# A minibinder for an ester cyclase, change by change

The starting design is a 69-residue, five-stranded minibinder that sits against an ester cyclase from Alphaproteobacteria, pairing its first and last strands with the target's backbone.

Target sequence: MQRAMRRAFRSGSGIGGNLRTGCARLLVFFFQCDKSMFAWRPQSREPVNQKEQIMPVGNETNLRGDDPTLSQRARELIRIGEIGIARENAAEMSKFFHPDFRFYGPDGGALTREELWDFFAACRAAFDDFAVTRQQIFEDRQYLGARTTFSGIFARPFTASPVGTIQPSGKPMFFNINNVFGYAPDGTLIEEWAQYDSRLFLERLGVRLIPASA

Starting binder sequence: SNLRVRVMVFPLASGKLQVIIIVVDDDGDIKVFLVTTEPDPDGNTEVTVNFKDKDGDPVEIIVVVAPLP

Here is the predicted structure of the unmutated complex.
């Protein structure tokens, strides 16, 4: 059932019911959760402020780890993000990751399994409400491609930055990653390639990048 | 001034709902809000955020998420 009790706040004074127009604006998004789809349903008010246009763009949700229409491999990839990356679970991580796993980031370097797990631990240590969600998964033989979001509130020092420890901003952040995951014949994850914007990552953590002096 | 608003609604395995609201104005400035909360006893979730736009005018955004039918 849609909750329809929305109001714009207005600042007003006047005798006889004449009110100054307030500057409050109201935008209502309505989402109906179902298995794999969300629908935006705006609840527009009467147009009281015609100087502003508010446009909903690019709304989305995550895939669910209990969705029976997904393959087992896709469901486990979603699950490990929630229970092994966003939360600490060494037993599940050891089942999921091959001991010789390698992570390849956009800078051409590589991380061992343990180095990547240390990065995840640094995220858990730094962010309140830390979550890892998958928006899309594609499958081709031993590979999964995914769009992934890391998100949280930057509440404590982040120690796994390429520029050293970054002090918390207290602000929300999210970070988009395109992944390719490669699986070994035994079903464990043995390799990952990730692309993400390193500059944007640092900027969202509060690091300002300045060109070197000429 | 124009505001473009993107909403991400992420039901989590814990039963919580993460709502991320991204507001971009026509100068390209970005505001981000993140609220992680549990649905109410009826299974509904409502997230309200308030801010001022670049002209100092108040803006209220309400995200309403209903349970699966």
């Amino acid at each position: 059932m849609q909750r329809a009790m929305r109001r714009a706040f207005r600042s007003g004074s006047g005798i006889g019911g004449n009110l100054r127009t307030g500057c409050a604006r109201l935008l209502v998004f309505f989402f109906q959760c179902d298995k794999s789809m969300f629908a935006w349903r705006p609840q527009s008010r009467e147009p009281v402020n015609q100087k502003e246009q508010i446009m909903p763009v690019g709304n989305e949700t995550n895939l669910r780890g209990d969705d029976p229409t997904l393959s087992q491999r896709a469901r486990e990839l979603i699950r490990i993000g929630e229970i092994g990356i966003a939360r600490e679970n060494a037993a599940e991580m050891s089942k999921f990751f091959h001991p010789d796993f390698r992570f390849y980031g956009p800078d051409g370097g590589a991380l061992t399994r343990e180095e990547l797990w240390d990065f995840f631990a640094a995220c858990r240590a730094a962010f309140d409400d830390f979550a890892v969600t998958r928006q899309q998964i594609f499958e081709d033989r031993q590979y999964l491609g995914a769009r992934t979001t890391f998100s949280g509130i930057f509440a404590r020092p982040f120690t796994a930055s390429p520029v050293g420890t970054i002090q918390p901003s207290g602000k929300p952040m999210f970070f988009n990653i395109n992944n390719v995951f490669g699986y070994a014949p035994d079903g464990t994850l043995i390799e990952e390639w990730a692309q993400y914007d390193s500059r944007l990552f640092l900027e969202r953590l509060g690091v300002r990048l300045i060109p070197a002096s000429a | 001034s124009n505001l473009r608003v993107r909403v991400m609604v992420f039901p989590l395995a814990s039963g919580k709902l993460q709502v991320i609201i991204i507001v971009v104005d026509d100068d390209g400035d970005i505001k981000v809000f993140l609220v992680t909360t549990e649905p109410d006893p009826d299974g509904n979730t409502e997230v309200t955020v308030n801010f001022k736009d670049k002209d100092g005018d108040p803006v209220e955004i309400i995200v309403v998420v209903a349970p699966l039918p």

The binder's first strand follows target Gln53 to Asn62, and its fifth follows target Arg25 to Phe31. Valines on both rest against target Phe29 and Phe31, while the second and third strands cover a patch around target Phe174. All structures and outcomes here come from computation, not measurement.

## P11Y and I22H

Binder Pro11 contacts target Asn62 and Arg64, and binder Ile22 rests on target Phe174. What is the expected binding outcome of P11Y with I22H?

Probably diminished binding, so the start remains the running best. The binder sits differently, with Tyr11 at target Arg10 and Cys33, and His22 hydrogen-bonded to target Asp129 and Ser151. Neither change can be blamed alone.

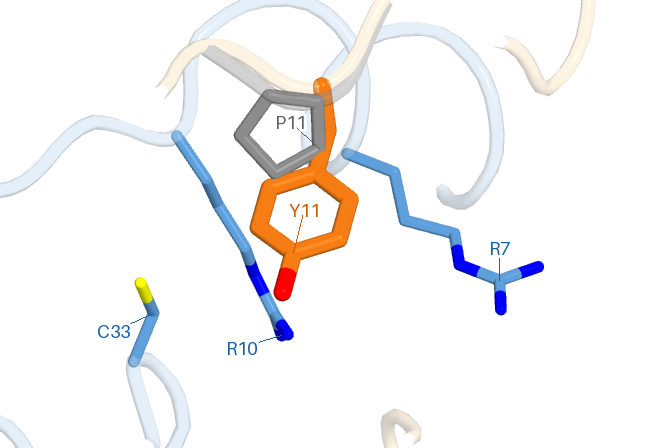
P11Y is shown with the old side chain gray, the new one orange, and target Arg7, Arg10 and Cys33 blue. The close-ups each come from a single predicted structure, whose polar contacts are dashed; a bond that most other predictions lack is treated as absent in the text.

## N2H, M8F, V9Y and L68M

Binder Asn2 grazes target Gln53, Met8 meets target Phe174, Val9 lies against target Phe31 and Phe38, and Leu68 touches target Cys33 and Asp34. Would you expect these changes to destabilise the complex?

Yes, it is likely destabilised severely. No reliable placement emerges for the binder. Tyrosine may be too large for the valine's space, though the other changes could contribute.

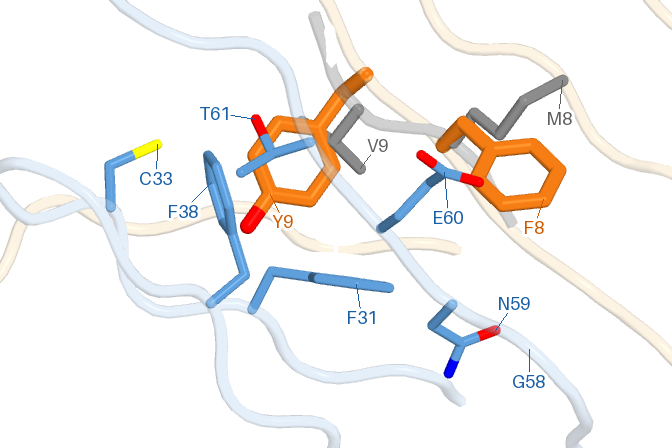
V9Y and M8F are shown with target Phe31, Phe38 and Glu60.

## M8H, F10Y, L34D and P58E

Binder Met8 touches target Phe174, Phe10 nestles among target Thr61, Asn62, Thr133, Gln135 and Thr149, Leu34 covers target Ile153 and Pro172, and Pro58 meets target Cys23 to Arg25. Is this variant better, worse or a tie?

It is predicted to be far worse, and its position on the target is uncertain. Putting aspartate's charge on a largely nonpolar patch is one plausible cost.

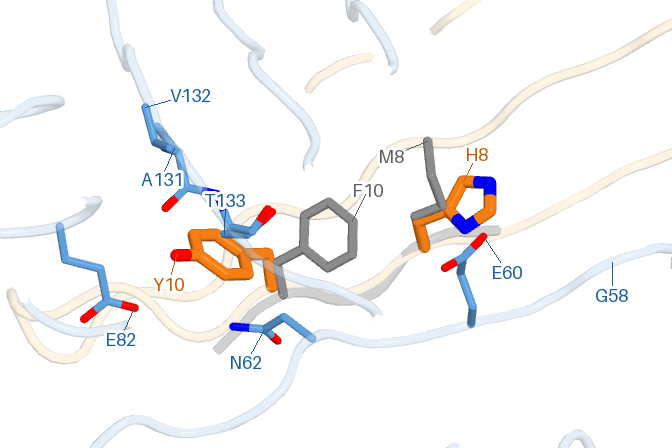
F10Y and M8H are shown with target Glu60, Asn62 and Thr133.

## P11W and P58I

Binder Pro11 leans on target Arg64, and Pro58 on target Cys23 and Ala24. Does replacing both prolines favour binding or disfavour it?

The prediction favours it, and both changes enter the running best. Trp11 keeps target Arg64 and adds Cys33, while Ile58 retains only the backbone pairing with target Arg25. The broad indole ring may bury more surface, but its effect is not isolated.

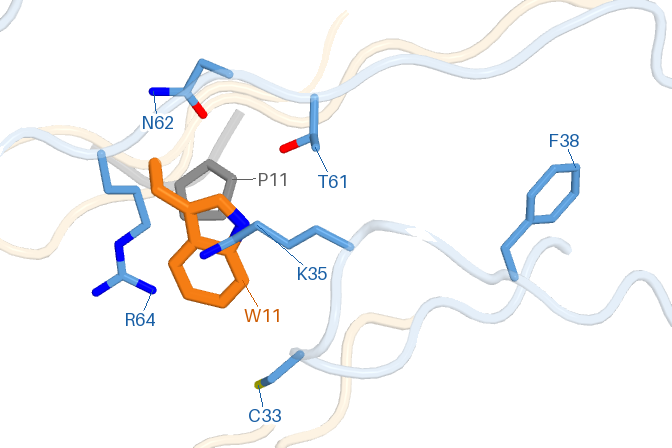
P11W is shown with target Cys33, Asn62 and Arg64.

## W11Y, I22H, V32I and I58P

Binder Trp11 touches target Cys33 and Arg64, Ile22 and Val32 share target Phe174, and Ile58 pairs with target Arg25. What binding outcome do you expect from these changes?

Probably improved binding, and this becomes the running best. Tyr11 keeps target Arg64, His22 rests on target Phe174, Ile32 covers target Pro172 and Phe174, and Pro58 regains target Cys23.

Only V32I separates this design from the poorer P11Y and I22H variant, so isoleucine earns the credit in that comparison. Its extra carbon may fill the nonpolar patch better and help hold the binder in place.

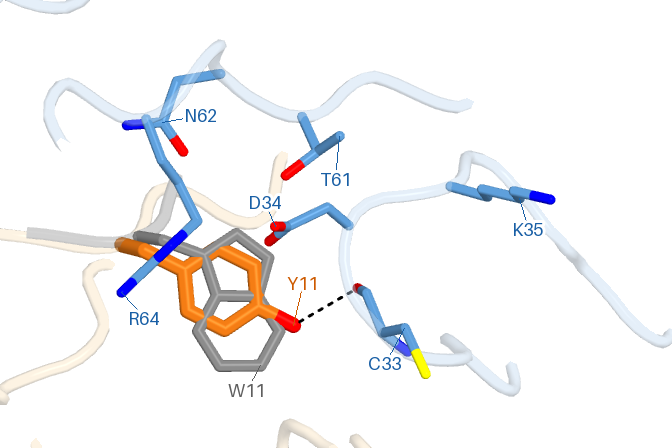
W11Y is shown with target Cys33, Asn62 and Arg64.

## T36E and A66I

Binder Thr36 hydrogen-bonds to target Asp129, while Ala66 pairs with target Phe31 and touches Gln32 beside it. Would you expect T36E with A66I to destabilise the complex?

Yes, probably by a wide margin, leaving no dependable bound arrangement. Glutamate could repel the target's aspartate, and isoleucine could crowd the end of the paired strand.

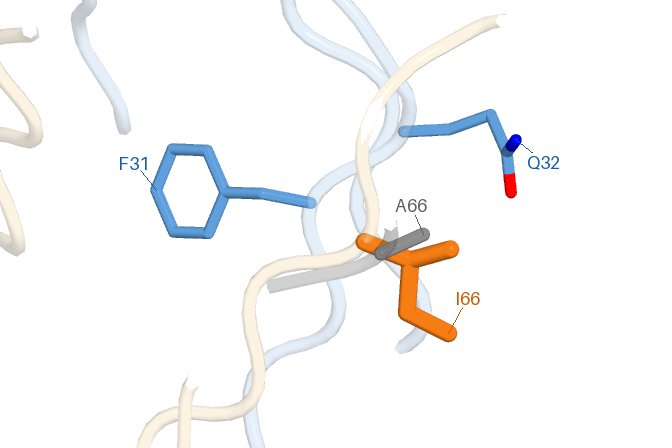
A66I is shown with target Phe31 and Gln32.

## F10P, Y11P, L34I and L68I

Binder Phe10 and Tyr11 both contact target Asn62, Leu34 covers target Ser151, Gly152 and Pro172, and Leu68 brushes target Asp34 and Arg64. Which tag fits this variant: better, worse or tie?

Far worse, by prediction, with no trustworthy contacts to read. Proline at position 10 removes both an aromatic ring and a backbone hydrogen-bond donor, which may disrupt the first strand.

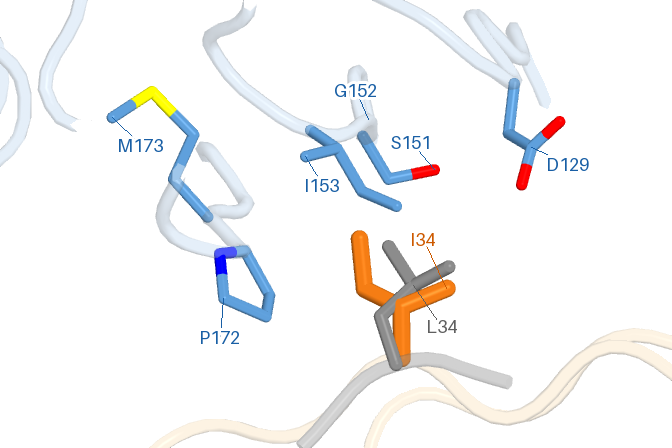
L34I is shown with target Ser151, Gly152, Ile153 and Pro172.

## M8H, V9I, A13P and Q18R

Binder Met8 touches target Phe174, Val9 pairs with target Glu60, Ala13 meets target Glu82, and Gln18 hydrogen-bonds to target Asp129 and Ser151. Do these changes favour binding or disfavour it?

They are predicted to disfavour it strongly. The binder relocates: His8 reaches target Ser13 and Asp129, Ile9 pairs with target Gly12, Pro13 has no lasting partner, and Arg18 forms a salt bridge with target Glu60. These new bonds apparently do not make up for the lost arrangement.

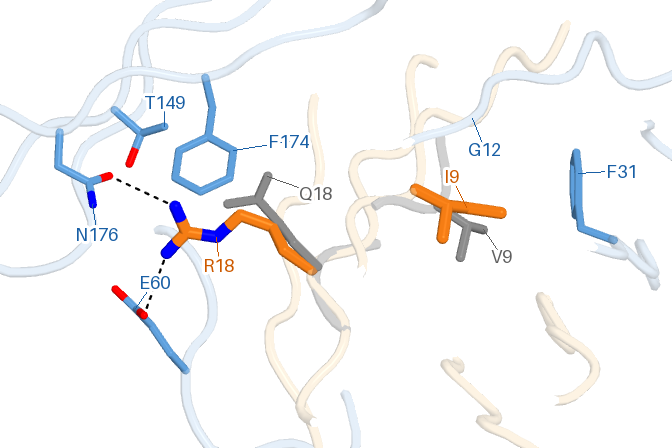
V9I and Q18R are shown with target Gly12, Phe31, Glu60 and Phe174.

## F10A and E60Q

Binder Phe10 occupies the site around target Thr133, while binder Glu60 pairs with target Arg25 and Leu27. What is the expected outcome of F10A with E60Q?

Probably much diminished binding, with no convincing placement. Losing the phenyl ring is the likelier cause, since glutamine can make the same backbone bonds as glutamate.

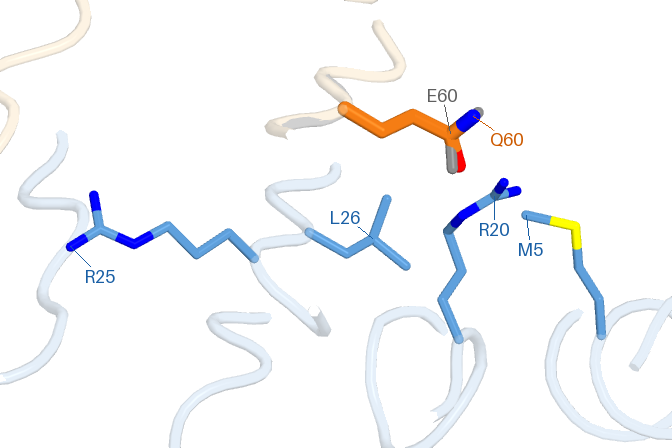
E60Q is shown with target Arg20, Arg25 and Leu26.

## N2F, L3P, M8Q and A66S

Binder Asn2 skims target Gln53, Leu3 pairs with target Gln53 and Met55, Met8 touches target Phe174, and Ala66 pairs with target Phe31. Would these changes destabilise the complex?

Yes, a large loss of stability is predicted. The binder shifts, with Phe2 grazing target Ile54, Pro3 losing steady contact, Gln8 bonding to target Glu60, and Ser66 pairing with target Arg25. Proline lacks an amide hydrogen and may unfasten the start of the first strand.

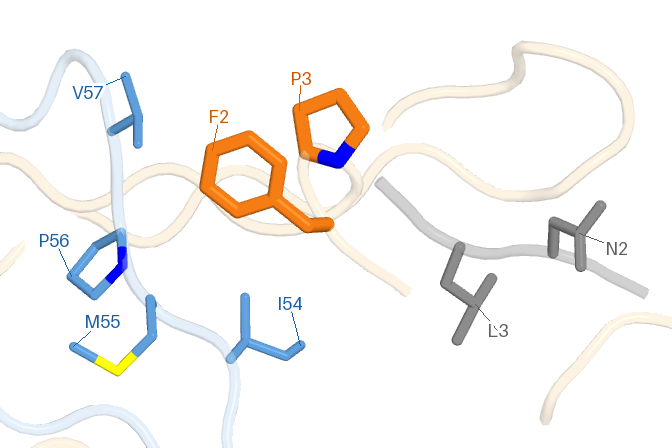
N2F and L3P are shown with target Ile54 to Val57.

## Y11R, I30E and V64K

Binder Tyr11 contacts target Asn62 and Arg64, Ile30 has no regular target partner, and Val64 lies on target Phe30. Would you tag this variant better, worse or tie?

Better, by prediction, and all three changes join the running best. Arg11 keeps the backbone bond to target Asn62, Glu30 gains a salt bridge with target Arg204, and Lys64 spans target Val28 and Phe30 with its strand pairing intact. The charge pair and lysine's long hydrocarbon stem may both help.

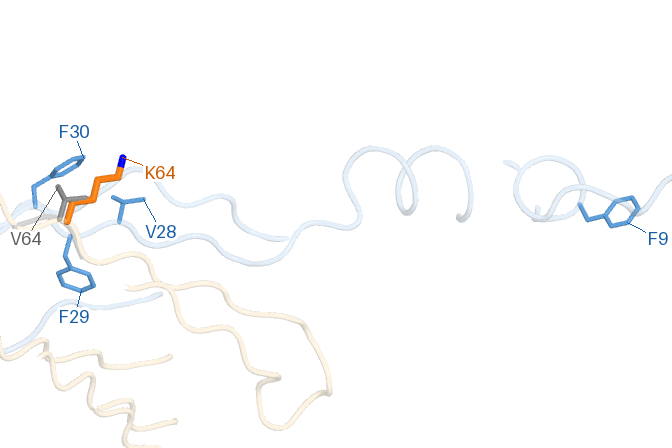
V64K is shown with target Val28, Phe29 and Phe30.

## N2R, L3N, R6F and P58Q

Binder Asn2 and Leu3 bond to target Gln53, Arg6 lies along target Val57 and Gly58, and Pro58 meets target Ala24 and Arg25. Does this set favour binding or disfavour it?

Neither, the prediction suggests, so the running best stands. Arg2 touches target Met55, Phe6 covers target Val57 to Glu60, and binder Asn3 and Gln58 preserve their backbone pairing. Bonds made by the main chain may explain this tolerance.

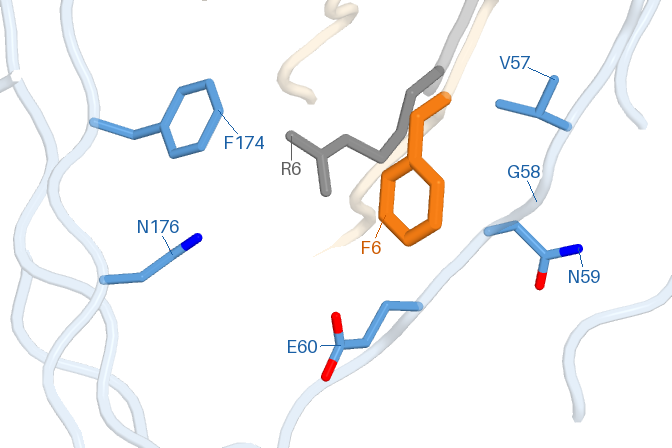
R6F is shown with target Val57 to Glu60.

## V5L, R6I, V7F and P58V

Binder Val5 and Val7 together cover target Leu27, Phe29 and Phe31, Arg6 touches target Val57, and Pro58 meets target Ala24. What should these changes do to binding?

They probably diminish it greatly. In a different arrangement, Leu5 pairs with target Phe31 and Phe7 with target Phe29, while Ile6 reaches target Tyr196 and Val58 pairs with target Met5. The larger side chains may not fit where the valines sit.

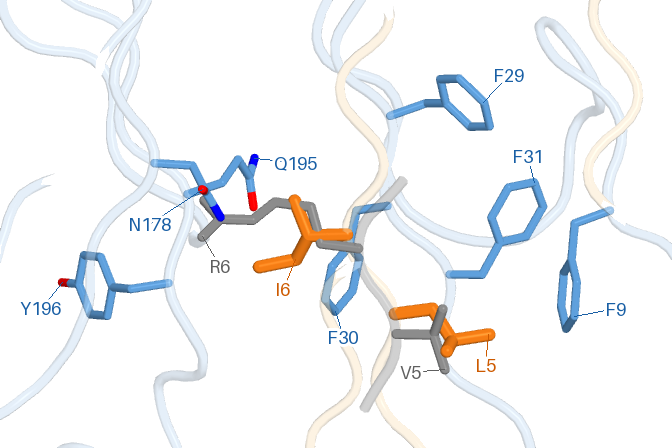
V5L and R6I are shown with target Phe9, Phe30, Phe31 and Tyr196.

## R11N, L17V, H22N and K64H

Binder Arg11 bonds to target Asn62, Leu17 makes no lasting contact, His22 touches target Phe174, and Lys64 pairs with target Phe29 and Phe31. Would you expect these changes to destabilise the complex?

No, stability likely stays about the same, and the changes are not kept. Asn11 adds a hydrogen bond to target Gln32, Val17 remains unengaged, and Asn22 keeps target Phe174. His64 pairs one residue over, with target Val28 and Phe30, perhaps an even trade.

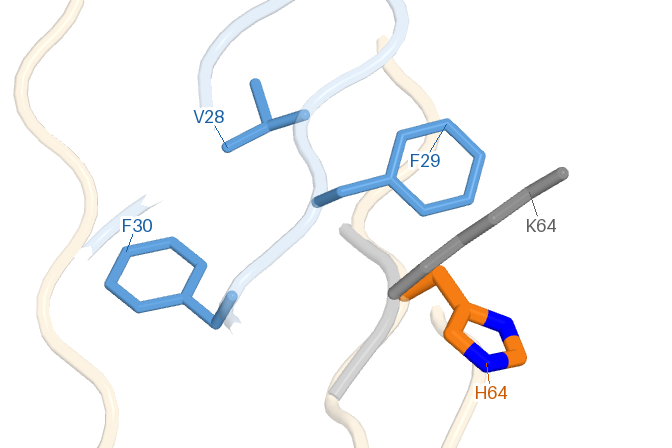
K64H is shown with target Val28, Phe29 and Phe30.

## N2S, R4K, D57N and E60R

Binder Asn2 bonds to target Gln53, Arg4 touches target Val57, Asp57 sits near the like-charged target Glu52, and binder Glu60 lies on target Leu26. Is this variant better, worse or a tie?

A predicted tie, leaving the running best unchanged. Binder Ser2, Lys4 and Arg60 keep the same neighbours, and Asn57 only brushes target Glu52. Removing the like charge brings no evident gain in this combination, so that repulsion may be mild.

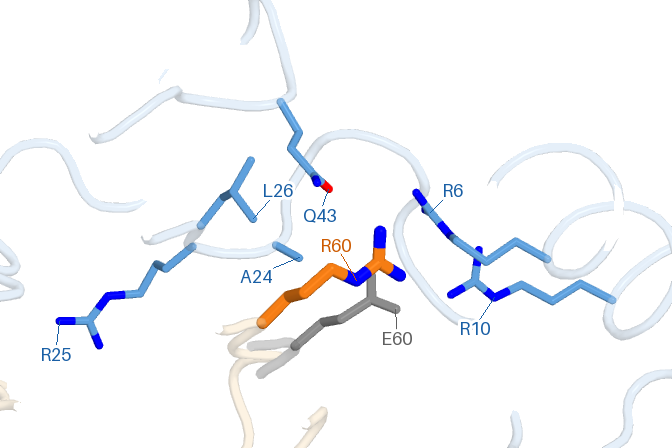
E60R is shown with target Ala24, Arg25 and Leu26.

## M8K, R11Y and P58D

Binder Met8 rests on target Phe174, Arg11 bonds to target Asn62, and Pro58 meets target Ala24 and Arg25. Do these changes favour binding or disfavour it?

Neither, it seems from the prediction, and none is carried forward. Lys8 keeps target Phe174 and forms a salt bridge with target Glu60, Tyr11 adds target Cys33 and Arg64, and Asp58 still pairs with target Arg25. Lysine's flexible stem plausibly stands in for methionine.

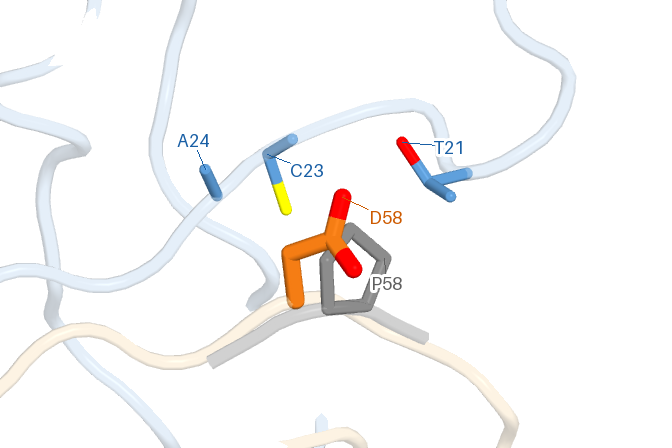
P58D is shown with target Thr21, Cys23 and Ala24.

## F10T, R11N, F33I and K64Y

Binder Phe10 fills the site around target Thr133, Arg11 bonds to target Asn62, Phe33 skims target Pro172, and Lys64 pairs with target Phe29 and Phe31. What is the expected binding outcome?

Probably much weaker binding. The binder shifts, and Thr10 keeps only target Asn62 and Thr133. Asn11 adds target Arg64, Ile33 stays marginal, and Tyr64 pairs with target Val28 and Phe30. Because R11N and a similar slip at position 64 also occur in a tied variant, F10T is the leading suspect.

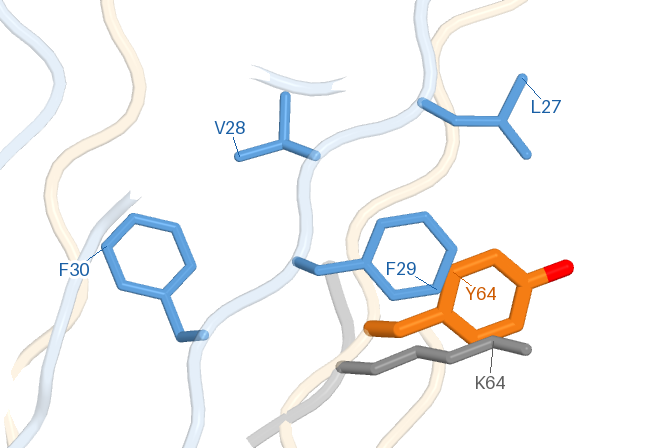
K64Y is shown with target Leu27 to Phe30.

## The overall best: P11R, I22H, I30E, V32I and V64K

The variant made by Y11R, I30E and V64K finishes as the best, and is predicted to bind far better than the start.

Final binder sequence: SNLRVRVMVFRLASGKLQVIIHVVDDDGDEKIFLVTTEPDPDGNTEVTVNFKDKDGDPVEIIVKVAPLP

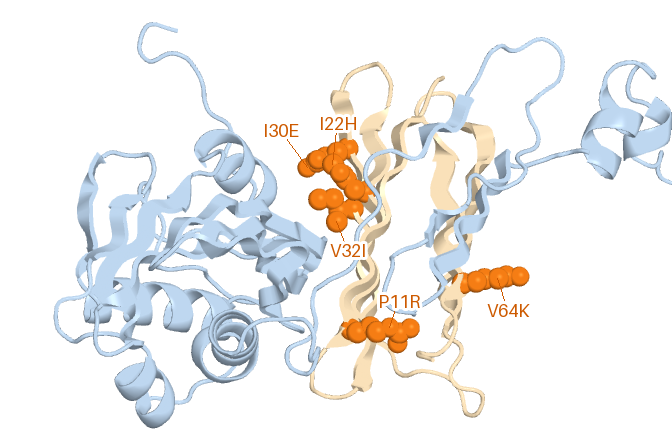
The final complex is shown with the target pale blue, the binder pale orange, and side chains that differ from the start as orange spheres.

## What this target wants from a binder

The predictions favour two paired strands, with binder positions 3 to 9 along target Gln53 to Glu60 and positions 58 to 66 along target Arg25 to Phe31. Compact valines at 5, 7 and 9 suit the nonpolar face around target Phe29 and Phe31. Phenylalanine is favoured at 10, where every replacement accompanies a large predicted loss, though none is tested alone.

Around target Pro172 and Phe174, the predictions favour isoleucine at binder position 32, the one isolated gain, together with leucine at 34 and a long, flexible methionine or lysine at 8. Glutamate at 30, facing target Arg204, and lysine at 64 are favoured as part of a group. Binder positions 2, 11 and 58 accept varied side chains.

The grouped changes argue, less directly, against proline at 3 or 10, extra bulk at 5, 7, 9 or 66, and acidic side chains at 34 or 36.